# Substitutions in an antibody Fv against a group-specific protein

The target is a protein annotated as "group-specific protein", and the sequence used may be a single domain of it. The antibody's site runs from a strand (target residues in the low forties) through a short loop into a helical stretch, mixing acidic and hydrophobic side chains.

All structures and binding outcomes here are computer predictions, not measurements.

Target: MKFDDQRLLGVRLGSVLVTEENQYLVIKKKDHYALLNIHNLECTHVEVQLEHLEEMLREDFQESITEIIAPEHIKIVAKNVI

Starting Fv: VH: QVQLKESGPGLVAPSQSLSITCTVSGFSLTHAGVNWVRQPPGKGLEWLGMINIKGQTYYNSALKSRLSISKDNSKSQVFLKMNSLHTDDTARYYCARTQLYSFNYWGQGTTLTVSS VL: DIQMTQSPASLSASVGETVTITCRASGNLDGKLAWYQQKQGKSPQLLVYYGSYLRDGVPSRFSGSGSGTQYSLKINSLQPEDFGSYYCQHLQDNLVTFGGGTKLEIK

Predicted structure:
Amino acid sequence: MKFDDQRLLGVRLGSVLVTEENQYLVIKKKDHYALLNIHNLECTHVEVQLEHLEEMLREDFQESITEIIAPEHIKIVAKNVI
Amino acid sequence: QVQLKESGPGLVAPSQSLSITCTVSGFSLTHAGVNWVRQPPGKGLEWLGMINIKGQTYYNSALKSRLSISKDNSKSQVFLKMNSLHTDDTARYYCARTQLYSFNYWGQGTTLTVSS
Amino acid sequence: DIQMTQSPASLSASVGETVTITCRASGNLDGKLAWYQQKQGKSPQLLVYYGSYLRDGVPSRFSGSGSGTQYSLKINSLQPEDFGSYYCQHLQDNLVTFGGGTKLEIK
Repeated sequence: MKFDDQRLLGVRLGSVLVTEENQYLVIKKKDHYALLNIHNLECTHVEVQLEHLEEMLREDFQESITEIIAPEHIKIVAKNVI
Repeated sequence: QVQLKESGPGLVAPSQSLSITCTVSGFSLTHAGVNWVRQPPGKGLEWLGMINIKGQTYYNSALKSRLSISKDNSKSQVFLKMNSLHTDDTARYYCARTQLYSFNYWGQGTTLTVSS
Repeated sequence: DIQMTQSPASLSASVGETVTITCRASGNLDGKLAWYQQKQGKSPQLLVYYGSYLRDGVPSRFSGSGSGTQYSLKINSLQPEDFGSYYCQHLQDNLVTFGGGTKLEIK
């Protein structure tokens, strides 16, 4: 059985936006969104609606999204903890 | 929090050059373009130009021959230079951050007076 | 280059009235139009982005609408703090155009 739910394909709080060069976690700060670059931890203040984040990335960051990873498919794994 | 602040000479003689610095904080110049906009006393807003995240520059075609915009990402600074000043260049000069076709943060502006 | 005509250039209105400011372009803006308020002696402040989206913190009596070549800013039930100047702005292909502005004055 397969569900085709477009909400799982869109940008949501907690999504990871993958581009050719970067991966951004969509987070919420107090009263606005931000994009957290998961490699260098730079955080970019965002005042647009989530539905516009892909366009904002293309226009302002000059980066195209190649994949949107839903929050349900993301986990943090610690390595070499022994 | 996002902030922009312009600093410039205040008073300049005609035919001289203007240099204004926009210092930004709360965001990286690698993730947002910056625009220069001026406003003569009692008049409307006039876009001068912009510098994007890659350092490419775009200018108002009427002013292009006299304008140069540059930046230093590591210092969080954007620079406006305007040559061959006229008294008509008397205005308040603003820098503003682009987000999605709009300018969501503006500096307070700095006044330039071009007078003998 | 896209040319923009903002109207009216000036407008007198009373507190409590509803006003509409219009911006018209020589070509399709594809919704890429913003509205700004500028109070005397202050920097412009973004009200509406992408044609109709209200910036957080802007009162709901402000609304943007339009498509293609014609866009409007509507201010319902004017308040004393709404008087000032208003500008539309378009950005496309790294080029920016402002409307000529509308001065909104108390009658």

Antibody residues carry H: (heavy) or L: (light) and are numbered sequentially along each chain; target residues have no prefix. Each step is compared with the reference, the best design so far.

## Step 1: H:T98I

H:T98, in CDR-H3, only grazes D60. What does hydrophobic isoleucine do here?

Result: The substitution is predicted to be neutral, and the starting design remains the reference. Isoleucine also just brushes D60, and probably has little to offer a carboxylate.

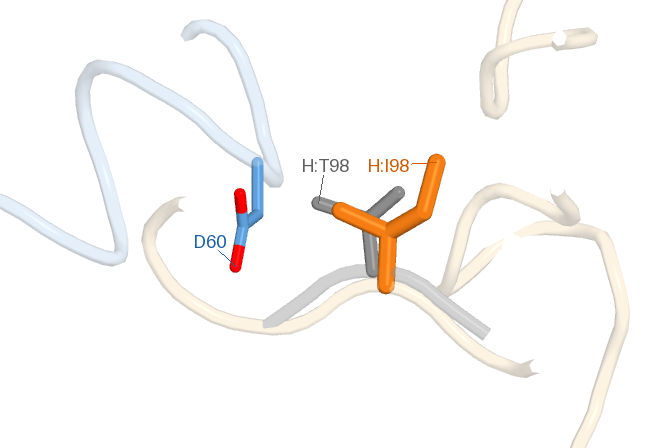
H:T98I beside D60, with the old side chain gray, the new one orange and target residues blue. Each close-up shows one of several predicted models, with close polar atoms joined by dashes; some don't hold up in repeat predictions, and the text doesn't count them.

## Step 2: H:H31K and L:K32R

H:H31, in CDR-H1, hydrogen-bonds to T44 and rests against F61, while L:K32, in CDR-L1, hardly reaches E55. How do lysine and arginine compare?

Result: Predicted binding is about unchanged, and neither is kept. H:K31 stays against F61 and trades T44 for a hydrogen bond to Y24 and a salt bridge with E63. L:R32 finds no lasting partner. Gains and losses may cancel.

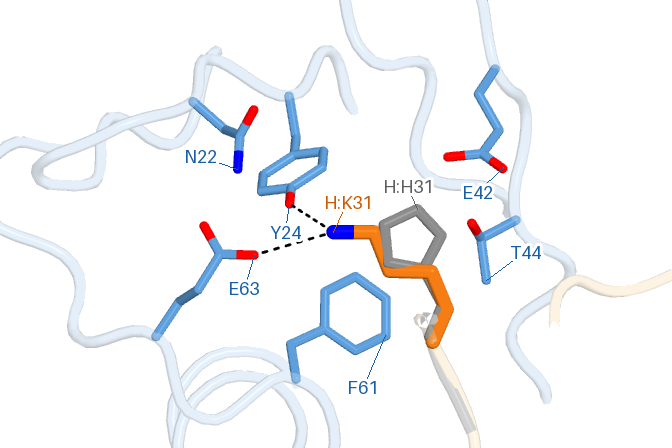
H:H31K with Y24, T44, F61 and E63.

## Step 3: H:L100T and L:Y53N

H:L100, in CDR-H3, nestles among V48, H52, E55 and M56, its backbone hydrogen-bonded to D60. L:Y53, in CDR-L2, lies against Q49, E51 and H52 and hydrogen-bonds to E51. What happens when both become smaller and polar?

Result: The variant is predicted to bind far more weakly and is dropped. H:T100 retains only the backbone bond, and L:N53 touches only H52. Lost packing is the likely cause, though the blame cannot be divided here.

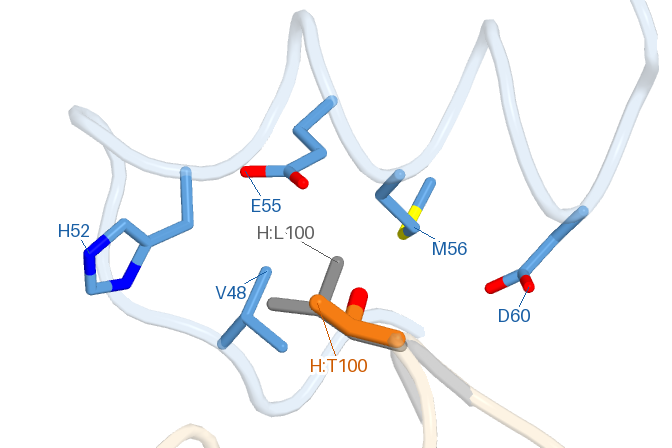
H:L100T with V48, H52, E55, M56 and D60.

## Step 4: L:Y49F

Framework residue L:Y49 leans on V48 and hydrogen-bonds to the Q49 backbone. Does its hydroxyl matter?

Result: Removing it is predicted to be neutral, so the reference stands. Phenylalanine keeps the V48 contact, and the lost hydrogen bond appears to be worth little.

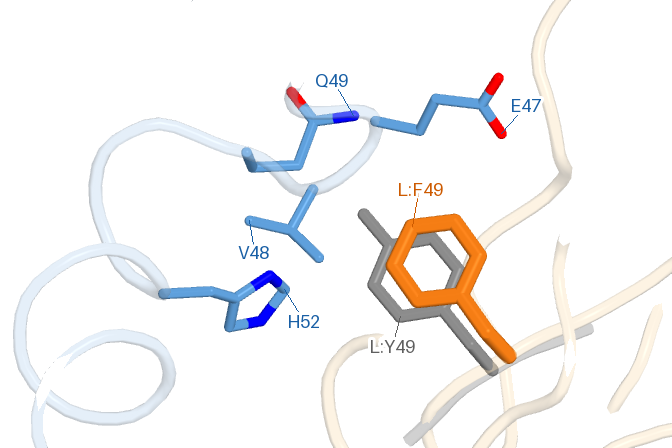
L:Y49F with V48 and Q49.

## Step 5: H:I53L and H:L100V

H:I53, in CDR-H2, contacts F61 and Q62, and H:L100 sits among V48, H52, E55 and M56. Can other aliphatic residues stand in?

Result: The pair underperforms by a wide margin in silico and is discarded. H:L53 keeps its contacts and adds D60, but the shorter H:V100 no longer reaches H52 or E55, and H:Q99 loses V46. Valine's reduced reach is the likelier culprit, although it is not tested alone.

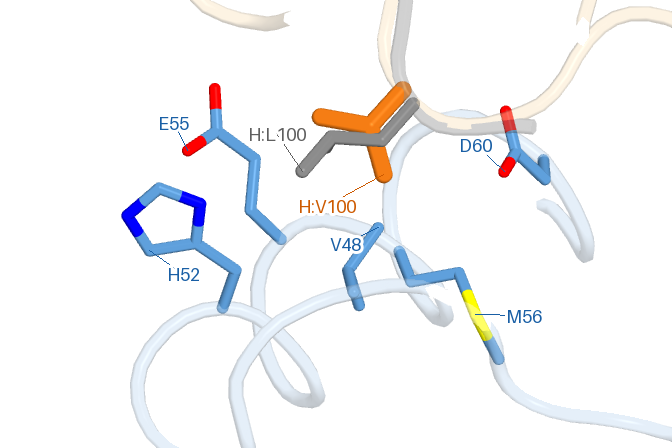
H:L100V with V48, H52, E55 and M56.

## Step 6: H:I53D

H:I53 offers a hydrophobic surface to F61 and Q62. How does aspartate fare?

Result: It is predicted to impair binding and is not kept. Aspartate touches the same residues, so the contacts alone do not explain this. A carboxylate may be poorly suited to lying beside an aromatic ring and near acidic D60.

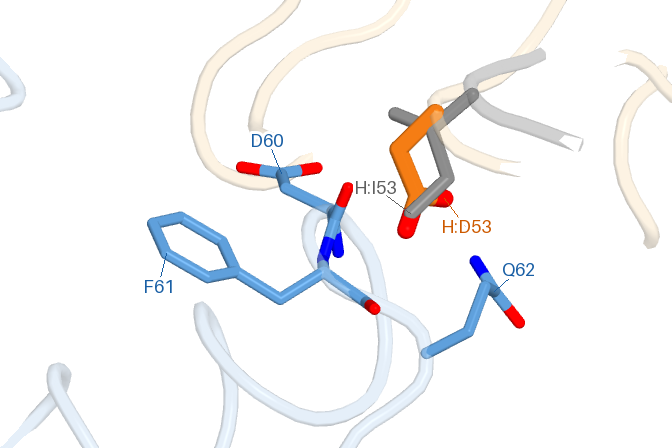
H:I53D with D60, F61 and Q62.

## Step 7: H:L100N

H:L100 occupies the space between V48, H52, E55 and M56. What about asparagine, similar in size but polar?

Result: The substitution is predicted to be strongly deleterious, and leucine stays. No reliable bound arrangement emerges, so new contacts cannot be described. Together with the threonine and valine variants, this suggests a need for both leucine's reach and its hydrophobicity.

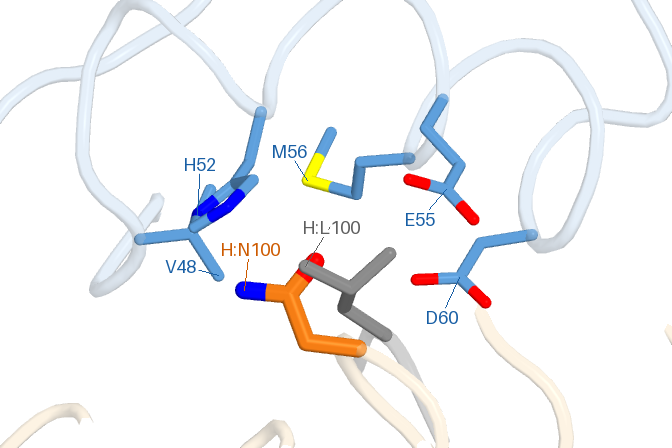
H:L100N, laid onto the earlier design's pose, with V48, H52, E55 and M56.

## Step 8: H:H31Q

H:H31 hydrogen-bonds to T44 and touches F61. What does glutamine change?

Result: This design is predicted to bind more tightly and becomes the reference. H:Q31 lies against T44 and hydrogen-bonds to the C43 backbone. Elsewhere, H:Q56 gains a hydrogen bond to Q62 and H:R97 to the H45 backbone, while H:I53 loses Q62. A flexible amide may suit the strand's backbone, which neither histidine nor lysine engages.

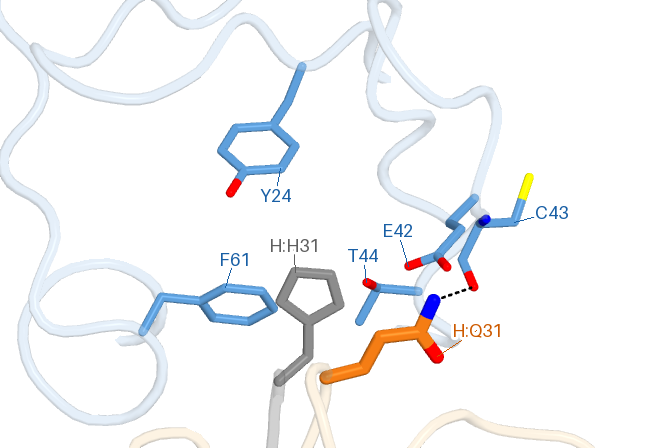
H:H31Q with C43, T44 and F61.

## Step 9: H:Y105K and L:R55Y

H:Y105, in CDR-H3, hydrogen-bonds to H45 and E47 and rests on E47. L:R55, in CDR-L2, forms a salt bridge with E47. Can ring and positive charge trade places?

Result: The swap underperforms in silico and is set aside. L:Y55 contacts and hydrogen-bonds to E47, and H:N104 also bonds to it, but H:K105 scarcely reaches it. Losing the salt bridge, the bond to H45, or both may be responsible.

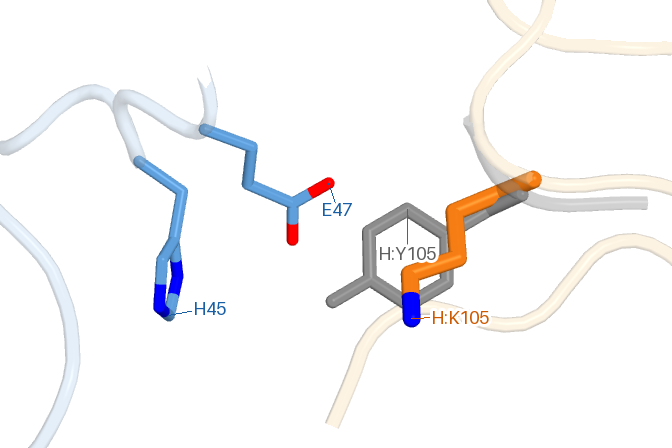
H:Y105K with H45 and E47.

## Step 10: H:Y101R

H:Y101, in CDR-H3, lies along E55 and E59 and hydrogen-bonds to E55. How does arginine do beside these glutamates?

Result: It is predicted to be neutral, and tyrosine is retained. H:R101 forms a salt bridge with E59, and L:Y49 picks up H52. These plausibly offset the lost E55 contacts.

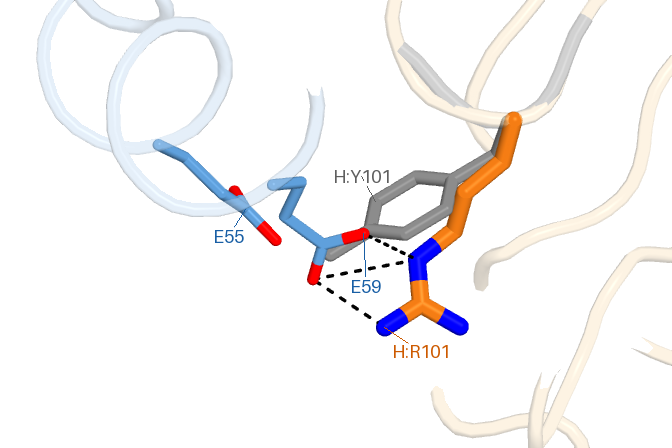
H:Y101R with E55 and E59.

## Step 11: H:Y101M

H:Y101 meets E55 and E59 with its ring, and E55 with its hydroxyl. What if methionine replaces it?

Result: The design is predicted to bind much more weakly and is dropped. Methionine touches only E59, and the H:Q56 bond to Q62 disappears. Tyrosine and arginine can each donate a hydrogen bond to a glutamate; methionine cannot, which probably explains the difference.

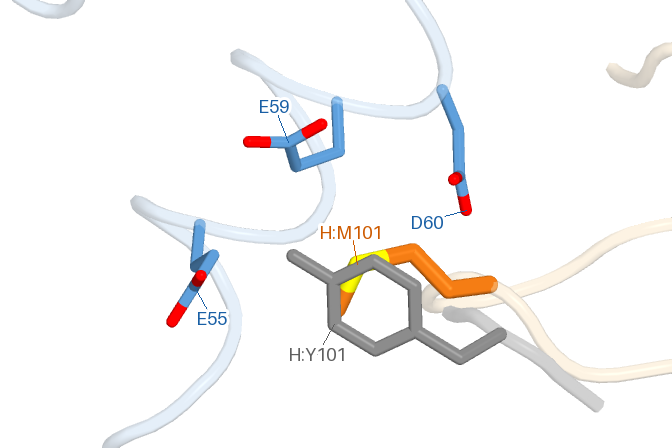
H:Y101M with E55, E59 and D60.

## Step 12: L:Y49S

L:Y49 touches V48 and bonds to the Q49 backbone. What follows when it shrinks to serine?

Result: The variant performs about as well in silico, leaving the reference unchanged. Serine makes no persistent target contact, while H:L100 gains packing with E59 and H:Y105 with H45. Like the hydroxyl, the ring seems dispensable.

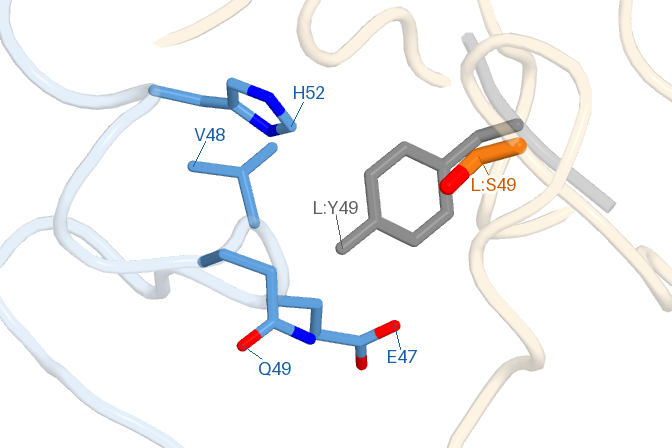
L:Y49S with V48 and Q49.

## Step 13: H:Q99K and H:Y105H

H:Q99, in CDR-H3, hydrogen-bonds to the backbone of H45 and E47 and contacts V46, V48 and M56. H:Y105 bonds to H45 and E47. What do lysine and histidine bring?

Result: Together they are predicted to impair binding, and neither is kept. H:K99 touches E47, V48 and M56 but makes no backbone bonds, and H:H105 bonds only to E47. H:R97 gains a salt bridge with E47, yet it and H:V2 both lose H45. A looser hold on the strand may outweigh the new charge pair.

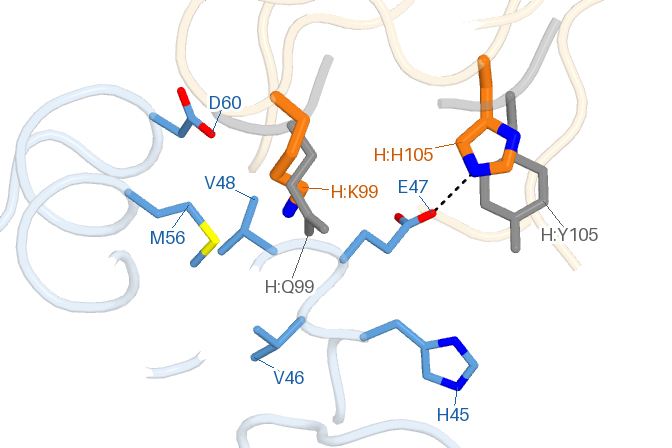
H:Q99K and H:Y105H with H45, V46, E47, V48 and M56.

## Step 14: L:Y50M and L:Y53A

In CDR-L2, L:Y50 contacts H52 and hydrogen-bonds to E55, while L:Y53 contacts Q49 and H52 and hydrogen-bonds to E51. What does removing both rings do?

Result: The pair is predicted to be neutral, and the reference holds. L:M50 touches only H52, which L:A53 merely skims. These tyrosines seem to add little, which points toward H:L100T as the main cost in step 3.

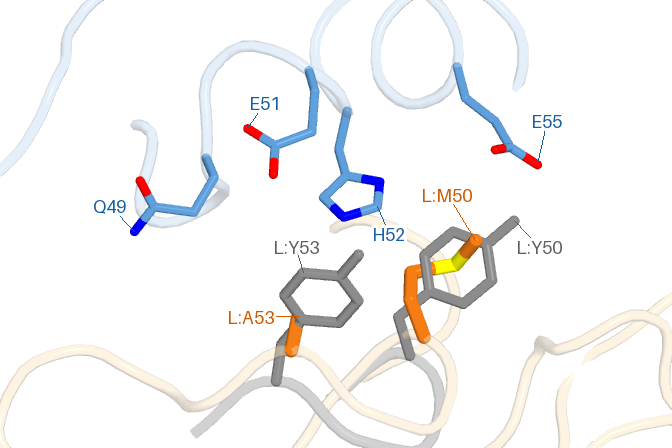
L:Y50M and L:Y53A with Q49, E51, H52 and E55.

## Step 15: H:T98R and H:Q99E

H:T98 grazes D60, and H:Q99 bonds to the H45 and E47 backbone while touching V46, V48 and M56. How do adjacent, opposite charges fare?

Result: The variant outperforms the reference in silico and replaces it. H:R98 forms salt bridges with E59 and D60. H:E99 lies against V46, E47, V48 and M56 and hydrogen-bonds to the backbone of E47 and V48, despite the nearby like charge of E47. H:L100 also gains E59. Either substitution, or both, could supply the benefit.

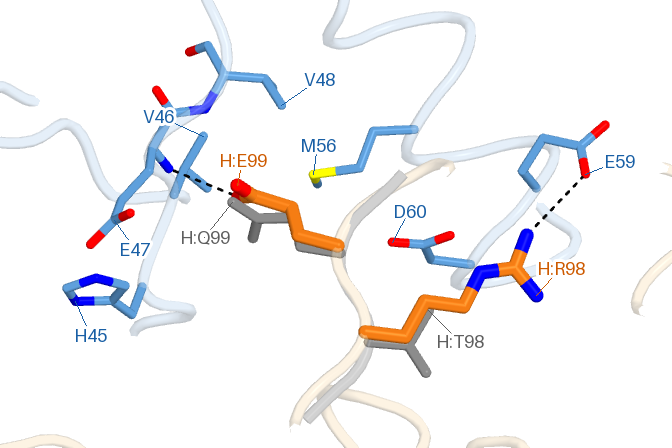
H:T98R and H:Q99E with V46, E47, V48, M56, E59 and D60.

## Step 16: H:E99H and L:Y53K

H:E99 bonds to the E47 and V48 backbone, and L:Y53 contacts Q49, E51 and H52. What do histidine and lysine do in their places?

Result: The combination is predicted to be strongly deleterious and is discarded. H:H99 keeps the E47 backbone bond but loses V48, and H:V2, H:R97 and H:Y105 each lose an interaction with H45. Salt bridges from L:K53 to E51 and H:K54 to E21 do not compensate. Histidine may fit poorly, though its effect is not isolated.

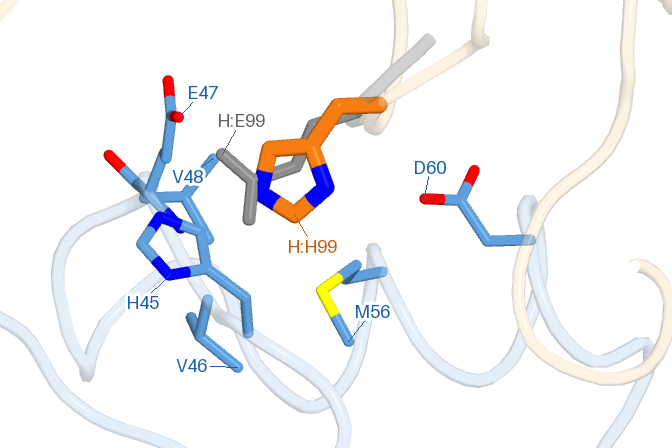
H:E99H with H45, V46, E47, V48 and M56.

## Step 17: H:E99M

H:E99 contacts V46, V48 and M56 and bonds to the loop backbone, close to negatively charged E47. How does uncharged methionine compare?

Result: It is predicted to bind more weakly, so glutamate stays. Methionine touches only E47 and V48 and makes no backbone bonds, and H:V2 and H:Y105 lose interactions with H45. Those backbone bonds appear to matter more than relieving the repulsion.

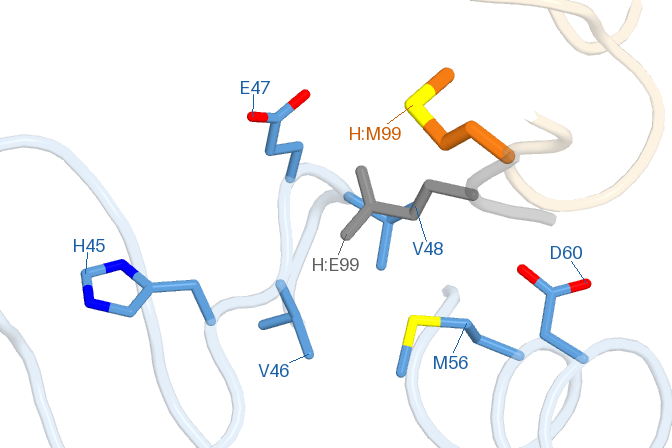
H:E99M with V46, E47, V48 and M56.

## The best design

The step 15 design, carrying H:H31Q, H:T98R and H:Q99E, is best overall and is predicted to bind far more tightly than the start.

Its sequence: VH: QVQLKESGPGLVAPSQSLSITCTVSGFSLTQAGVNWVRQPPGKGLEWLGMINIKGQTYYNSALKSRLSISKDNSKSQVFLKMNSLHTDDTARYYCARRELYSFNYWGQGTTLTVSS VL: DIQMTQSPASLSASVGETVTITCRASGNLDGKLAWYQQKQGKSPQLLVYYGSYLRDGVPSRFSGSGSGTQYSLKINSLQPEDFGSYYCQHLQDNLVTFGGGTKLEIK

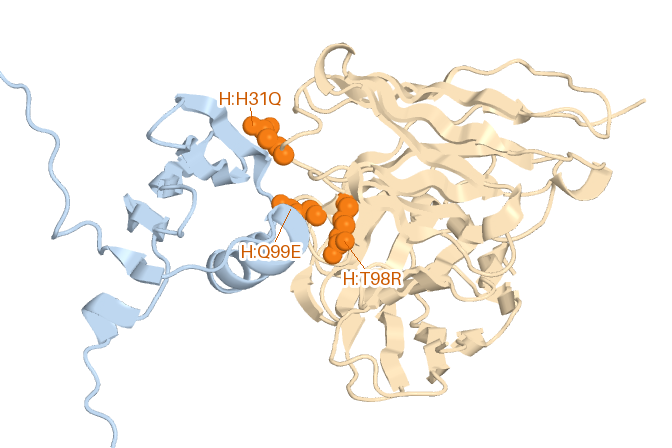
The final complex, with the target pale blue, the binder pale orange and the side chains that differ from the start as orange spheres.

## What this target wants

The predictions favor an interface carried by CDR-H3. H:L100 supplies a hydrophobic side chain long enough to span V48, H52, E55 and M56. Position H:99 suits glutamate or glutamine, which hydrogen-bond to the backbone around E47. H:101 needs a polar partner for E55 or E59, such as tyrosine or arginine. H:R98 pairs with E59 and D60, though its benefit is seen only alongside H:E99.

Around this core, the predictions favor glutamine at H:31 for the strand backbone, a hydrophobic residue at H:53 against F61, and keeping H:Y105 and L:R55 together at E47. The light-chain tyrosines L:Y49, L:Y50 and L:Y53 look more forgiving.

They disfavor shorter or polar residues at H:100, methionine at H:99 or H:101, and aspartate at H:53. Although the site is acidic, new salt bridges do not reliably improve predicted binding, particularly when they come at the expense of packing or backbone hydrogen bonds.